# Mutating a nanobody against Mycoredoxin 1

Target, Mycoredoxin 1 from Corynebacterium: MSDPVTIYMTDWCPFCKKLISNLDRTETPYTLINVDEDTEAATWVESVNEGNRVVPTVRYSDGTHATNPPAGDVRGKHAELSA

Starting nanobody, numbered sequentially along its chain: EVQLVESGGGLVQPGGSLRLSCAASGGTSSGYYDGWFRQAPGKEREFVAAINTRNGDTAYADSVKGRFTISADNSKNTAYLQMNSLKPEDTAVYYCAKSNRYGSLDWGQGTLVTVSS

Predicted starting complex, target first:
Amino acid sequence: MSDPVTIYMTDWCPFCKKLISNLDRTETPYTLINVDEDTEAATWVESVNEGNRVVPTVRYSDGTHATNPPAGDVRGKHAELSA
Amino acid sequence: EVQLVESGGGLVQPGGSLRLSCAASGGTSSGYYDGWFRQAPGKEREFVAAINTRNGDTAYADSVKGRFTISADNSKNTAYLQMNSLKPEDTAVYYCAKSNRYGSLDWGQGTLVTVSS
């Protein structure tokens, strides 16, 4: 079973770290995929960002995504998908 | 190929202020982020500040939060780092960086900031 929230990130991305830290603080579960280590993931991220490898990009289990979303949006979407 | 040129570095007393500039030229911006990193002698390059050029969100290293402010002027393809309340531990070569469409960073050559009484 896939998690409702998958975060596509890099280790050096400050906005990725900010999102992850905020989600950890609220105990919102997620899966991380490092696009520097996963070519298929990088390709998907580019496909939803006009050809740009933009991180963080969040993919939800319902097939939607959000580019650089605030943690509150991710938390709310997670709660919706977990209901 | 974009070229990044930093300016504004120099010698300043503790408690002083400097404003660094990073001008981009010679290419088409395709990035999403502008940022500043720094490297003190004998240490690894560390993150300082970043701004998302499309929505204005910012991120800072804990060591500079409240003292440094990153901004960008998209009309001039220039990013700025306002550094206030400078401390000797801020002494480093400061590098600007801009993200590119391939998920990597383009780097400038660096500008030296020395904070010393």

All structures and binding changes described here were predicted by a computational model, not measured.

## Trial 1: I51L

Ile51 in the binder's CDR2 became leucine. It had no assignable contacts, because the starting design could not be placed reliably on the target. Predicted affinity stayed about the same, and the placement remained uncertain. The starting design remained the parent, the best design so far and the basis for the next mutation.

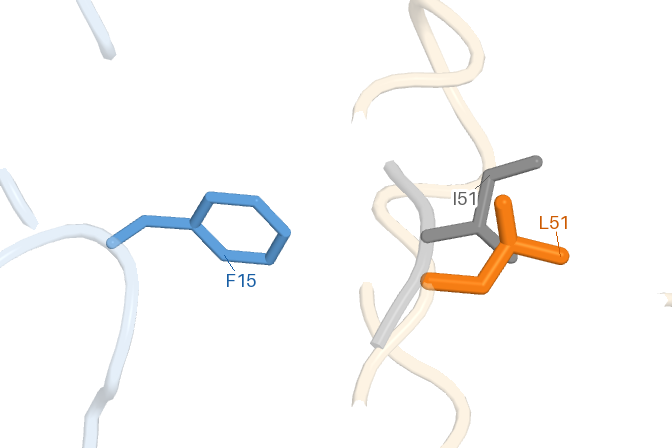
I51L near target Phe15, with the old side chain gray, the new one orange and target residues blue. Here and below, any dashes link polar atoms that lie close in one sampled model; some don't hold up in repeat predictions, and the text doesn't count them.

## Trial 2: Y33F

Tyr33 in CDR1, also without reliable contacts, lost its hydroxyl to become phenylalanine. Predicted affinity was higher, and the mutation was kept. The complex now had a defined arrangement, with Phe33 against target Trp12, Pro14 and Phe15. This nonpolar patch probably suited a plain ring because burying an unpaired hydroxyl is costly.

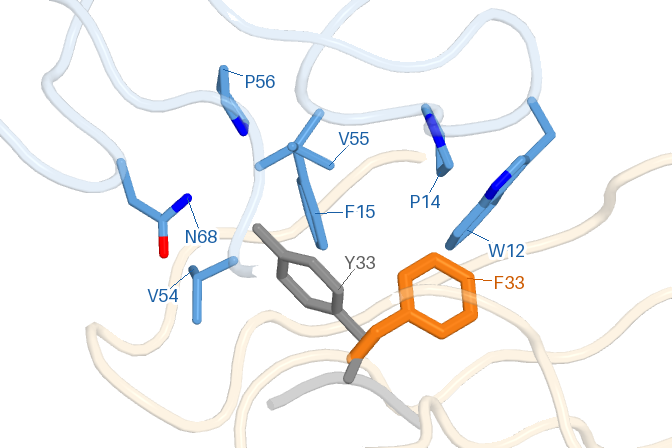
Y33F with target residues including Trp12, Pro14 and Phe15.

## Trial 3: G103W

Tryptophan replaced Gly103 in CDR3, which had grazed target Trp12 and Arg53. The mutant had far lower predicted affinity and was dropped. It could no longer be placed with confidence, suggesting that the rigid indole was too large for the space.

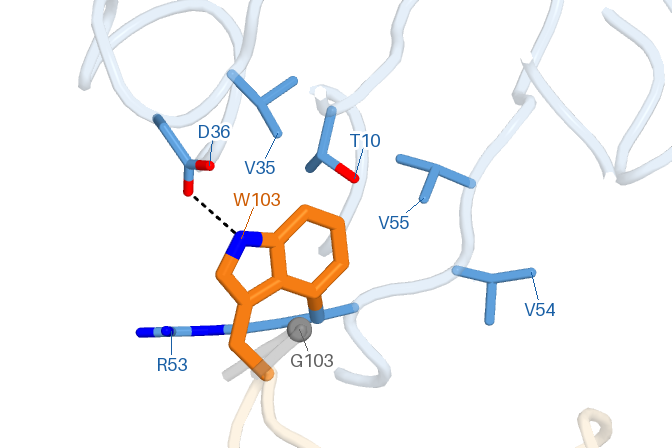
G103W with target residues including Thr10, Arg53 and Val55.

## Trial 4: S30K

Ser30 in CDR1, in faint contact with target Asn52, became lysine. Predicted affinity hardly moved, so the parent stood. Lysine made the same marginal contact, and binder Asn55 lost a hydrogen bond to the backbone of target Asn68 at no evident cost.

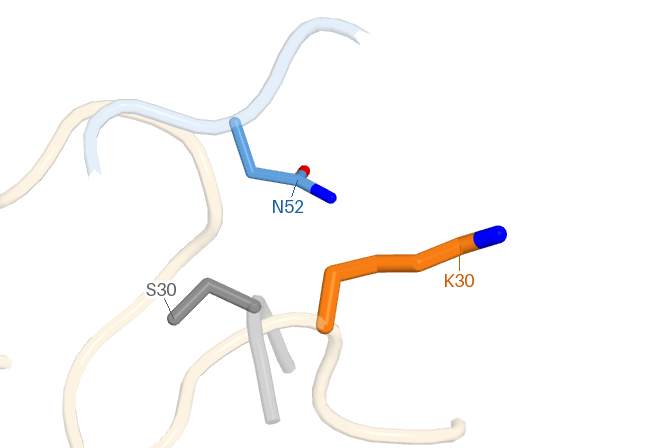
S30K beside target Asn52.

## Trial 5: G103L

Gly103, still only brushing target Trp12 and Arg53, was changed to leucine. This gave far higher predicted affinity and a new parent.

Leu103 nestled against target Trp12, Arg53 and Val55. Binder Arg54 and Asp57 gained packing with target Val54 and Phe15, respectively, and binder Arg101 hydrogen-bonded to the backbone of target Gly51. Binder Tyr32 lost its packing with target Val55, and binder Asn55 its bond to the target Asn68 backbone. Leucine probably filled a hollow that glycine left empty and tryptophan overfilled.

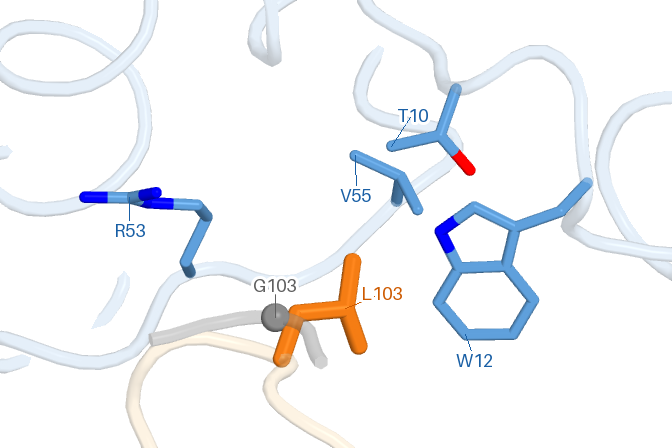
G103L among target Thr10, Trp12, Arg53 and Val55.

## Trial 6: A59G

Ala59 in CDR2 rested on target Pro14 and Phe15 before its mutation to glycine. Predicted affinity was much lower, and alanine stayed. Gly59 only skimmed Phe15, while binder Asn52, Arg54 and Thr58 lost contacts with target Asn68, Val54 and Lys18, respectively. Removing the methyl probably both weakened packing and loosened the loop.

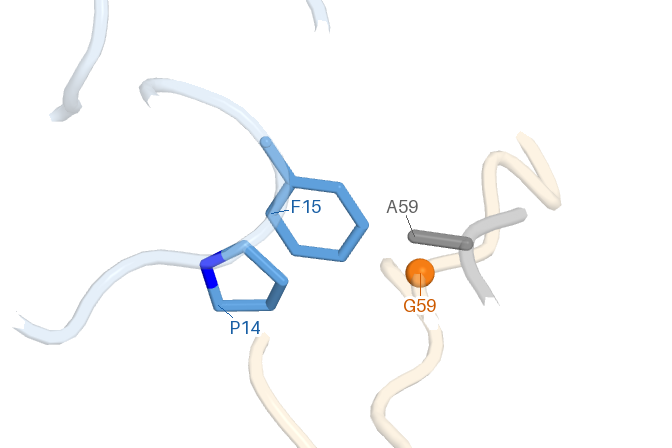
A59G beside target Pro14 and Phe15.

## Trial 7: N55D

Aspartate replaced Asn55 in CDR2, which by now had little contact with target Asn68. With higher predicted affinity, this mutant became the parent. Binder Asp55 and Asp57 both hydrogen-bonded to Asn68, although binder Asn52 ceased to, and binder Arg101 settled against the target's Asn52. A carboxylate is a strong hydrogen-bond acceptor and may have partnered the Asn68 amide better.

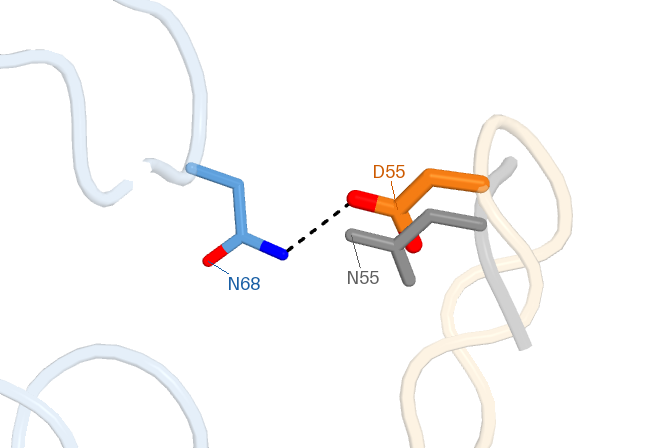
N55D beside target Asn68.

## Trial 8: A50T

Ala50 in CDR2, lying against target Phe15, became threonine. The result was far lower predicted affinity, and the mutation was discarded. No reliable arrangement of the complex emerged. A branched, polar side chain probably did not fit where a methyl had met the aromatic ring.

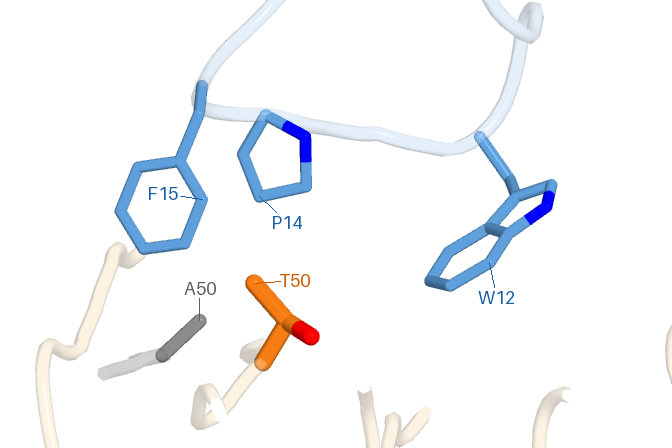
A50T with target Trp12, Pro14 and Phe15.

## Trial 9: D57K

Lysine reversed the charge of Asp57 in CDR2, which had leaned on target Phe15, formed a salt bridge with Lys18 and hydrogen-bonded to Asn68. Predicted affinity came out lower, so aspartate remained. Lys57 made only a hydrogen bond to the Asn68 backbone. The lost packing and a like charge near target Lys18 were the likely causes.

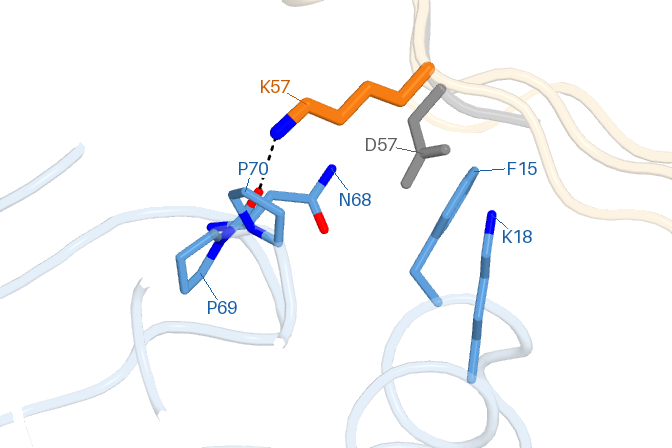
D57K with target residues including Phe15, Lys18 and Asn68.

## Trial 10: D55E

Binder Asp55, hydrogen-bonded to target Asn68, was lengthened to glutamate. Predicted affinity was far lower, and the parent was retained. Glu55 still bonded to Asn68 and also lay against it. However, binder Tyr32 exchanged its bond to the target Val55 backbone for packing with target Asn52, and binder Arg54 left target Val54. The extra methylene may have pushed the interface out of register.

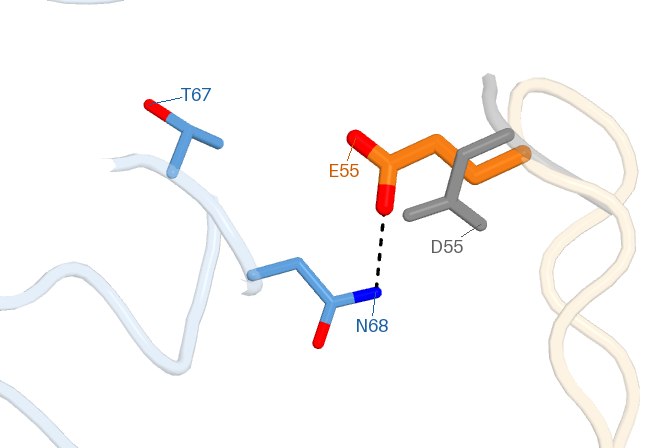
D55E beside target Thr67 and Asn68.

## Trial 11: L105Y

Leu105 in CDR3, which sat against target Trp12, became tyrosine. Much lower predicted affinity ruled the mutation out. Tyr105 also sat against Trp12, so the contacts did not explain the loss.

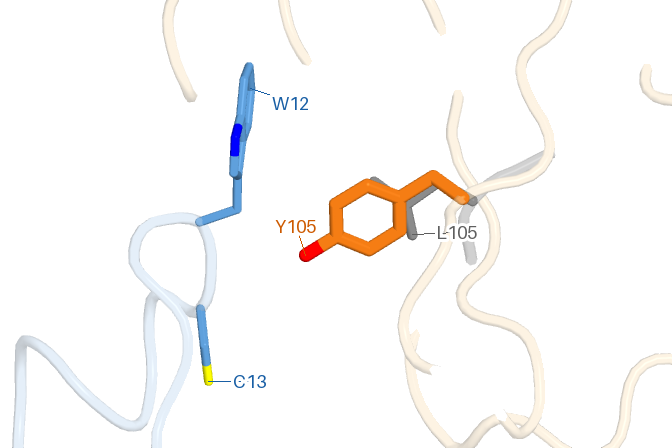
L105Y beside target Trp12 and Cys13.

## Trial 12: Y32L

Leucine replaced Tyr32 in CDR1, which had packed against target Val54 and hydrogen-bonded to the Val55 backbone. Predicted affinity ended far lower, and tyrosine was kept. Leu32 still reached Val54, but its side chain could not form the hydrogen bond, which had probably helped anchor the loop.

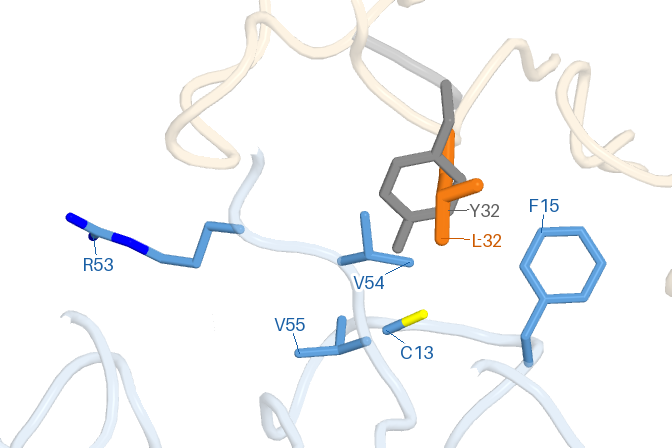
Y32L with target residues including Val54 and Val55.

## Trial 13: L103G

Binder Leu103, seated among target Trp12, Arg53 and Val55, was returned to glycine. The reversal lowered predicted affinity and was not adopted. Only slight contact with Trp12 and Arg53 survived, supporting the idea that leucine filled a hollow.

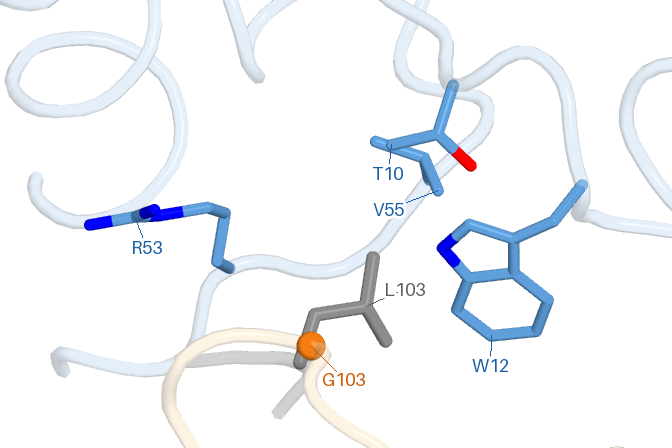
L103G among target Thr10, Trp12, Arg53 and Val55.

## Trial 14: S30P

Proline replaced binder Ser30, which just reached target Asn52. Predicted affinity was essentially unchanged, and serine stayed. Pro30 made the same glancing contact. Tolerance of both lysine and proline suggested that this peripheral position contributed little.

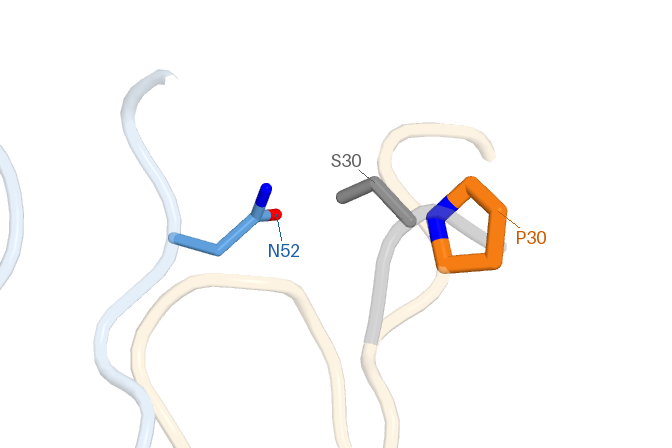
S30P beside target Asn52.

## Trial 15: D55T

Binder Asp55, a hydrogen-bond partner of target Asn68, became threonine. This mutant was set aside with far lower predicted affinity. Thr55 scarcely met Asn68, binder Asp57 lost its own bond to that residue, and binder Arg54 came away from target Val54. Since asparagine and glutamate also fell short, the site appeared to favor both the charge and the length of aspartate.

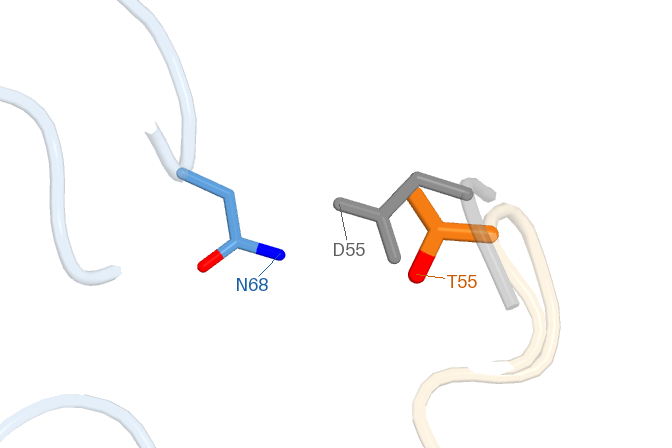
D55T beside target Asn68.

## Trial 16: Y102F

Tyr102 in CDR3, lying along target Glu46 and Arg53, became phenylalanine. Predicted affinity held about level, leaving the parent in place. Phe102 kept the same contacts, so the hydroxyl appeared dispensable.

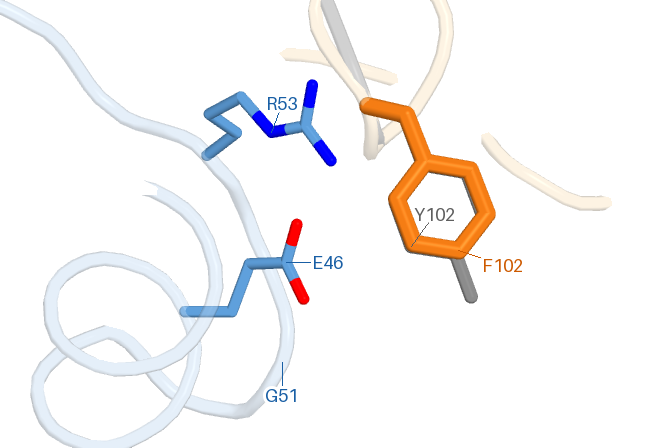
Y102F with target Glu46, Gly51 and Arg53.

## Trial 17: R54S

Serine replaced Arg54 in CDR2, which had formed a salt bridge with target Glu50 and rested on Val54. Predicted affinity was lower, and arginine was retained. Ser54 had no persistent contact, and binder Tyr32 traded its bond to the target Val55 backbone for bonding and packing with target Asn52. Arginine's charge and reach probably both helped.

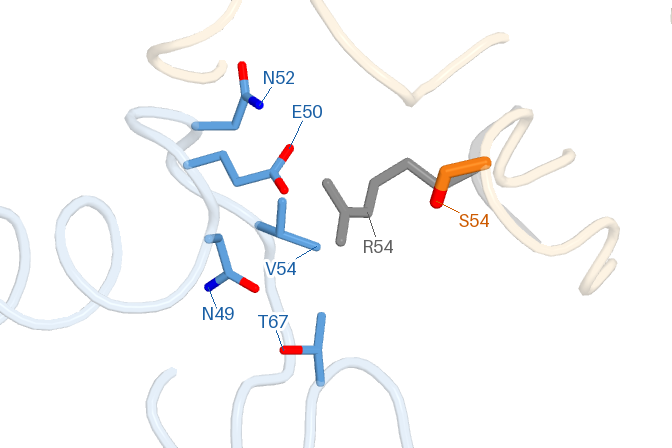
R54S with target residues including Glu50, Asn52 and Val54.

## Trial 18: N52F

The binder's Asn52, in CDR2 against target Phe15, became phenylalanine. Predicted affinity proved far lower, so the parent carried on. Phe52 contacted target Pro14 as well as Phe15, but binder Arg54 and Arg101 lost their packing with target Val54 and Asn52, respectively. The larger ring may have gained local contact by displacing the rest of the binder.

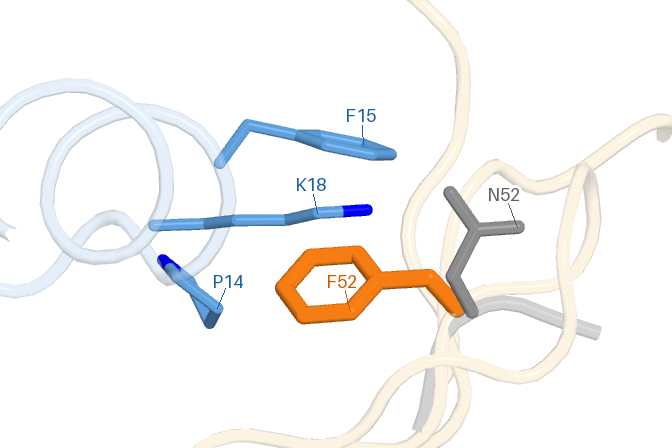
N52F near target Pro14, Phe15 and Lys18, with the old binder laid onto the new pose.

## Trial 19: I51F

Ile51 in CDR2, at the fringe of target Phe15, became phenylalanine. There was no clear change in predicted affinity, and isoleucine stayed. Phe51 remained just as marginal, suggesting that this side chain faced mostly away from the target.

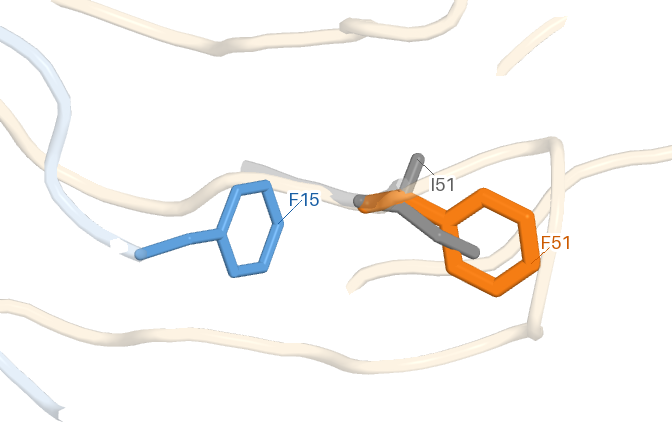
I51F near target Phe15.

## The final design

The best design carried Y33F, G103L and N55D. Its predicted affinity was far higher than that of the starting design, and its interface was modelled with confidence.

Final sequence: EVQLVESGGGLVQPGGSLRLSCAASGGTSSGYFDGWFRQAPGKEREFVAAINTRDGDTAYADSVKGRFTISADNSKNTAYLQMNSLKPEDTAVYYCAKSNRYLSLDWGQGTLVTVSS

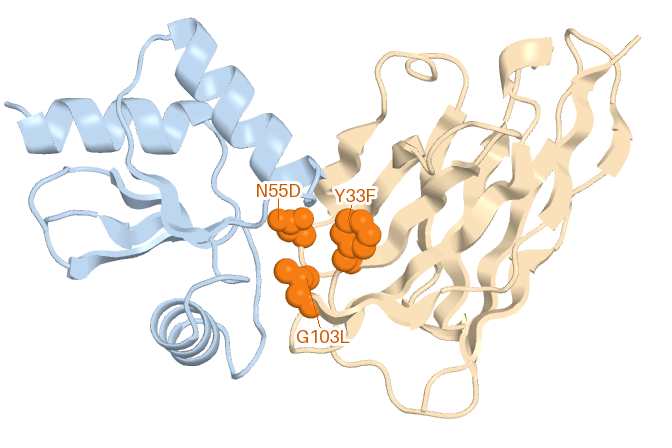
The final complex, with the target pale blue, the binder pale orange and the mutated side chains as orange spheres.

## What this target wants from a binder

The predictions favored closely fitted nonpolar groups over target Trp12, Pro14 and Phe15. The binder supplied a plain aromatic ring at 33, small alanines at 50 and 59, leucine at 105 and the untested framework residue Phe47. A medium-sized leucine at 103 joined this patch to target Arg53 and Val55.

Around that core, they favored polar groups of suitable charge and reach: binder Tyr32 for the target Val55 backbone, Arg54 for target Glu50, Asp55 for target Asn68, and Asp57 for target Lys18 and Asn68. Binder Arg101 and Tyr102 extended the interface around target Arg53. Binder positions 30, 51 and 102 tolerated the mutations tried without gaining from them.

The changes to avoid, by these predictions, were extra bulk at binder positions 50, 52 and 105, tryptophan at 103, and glycine at 59 or 103. Also disfavored were a longer or neutral side chain at 55, a positive charge at 57, and loss of the long polar side chains at 32 and 54.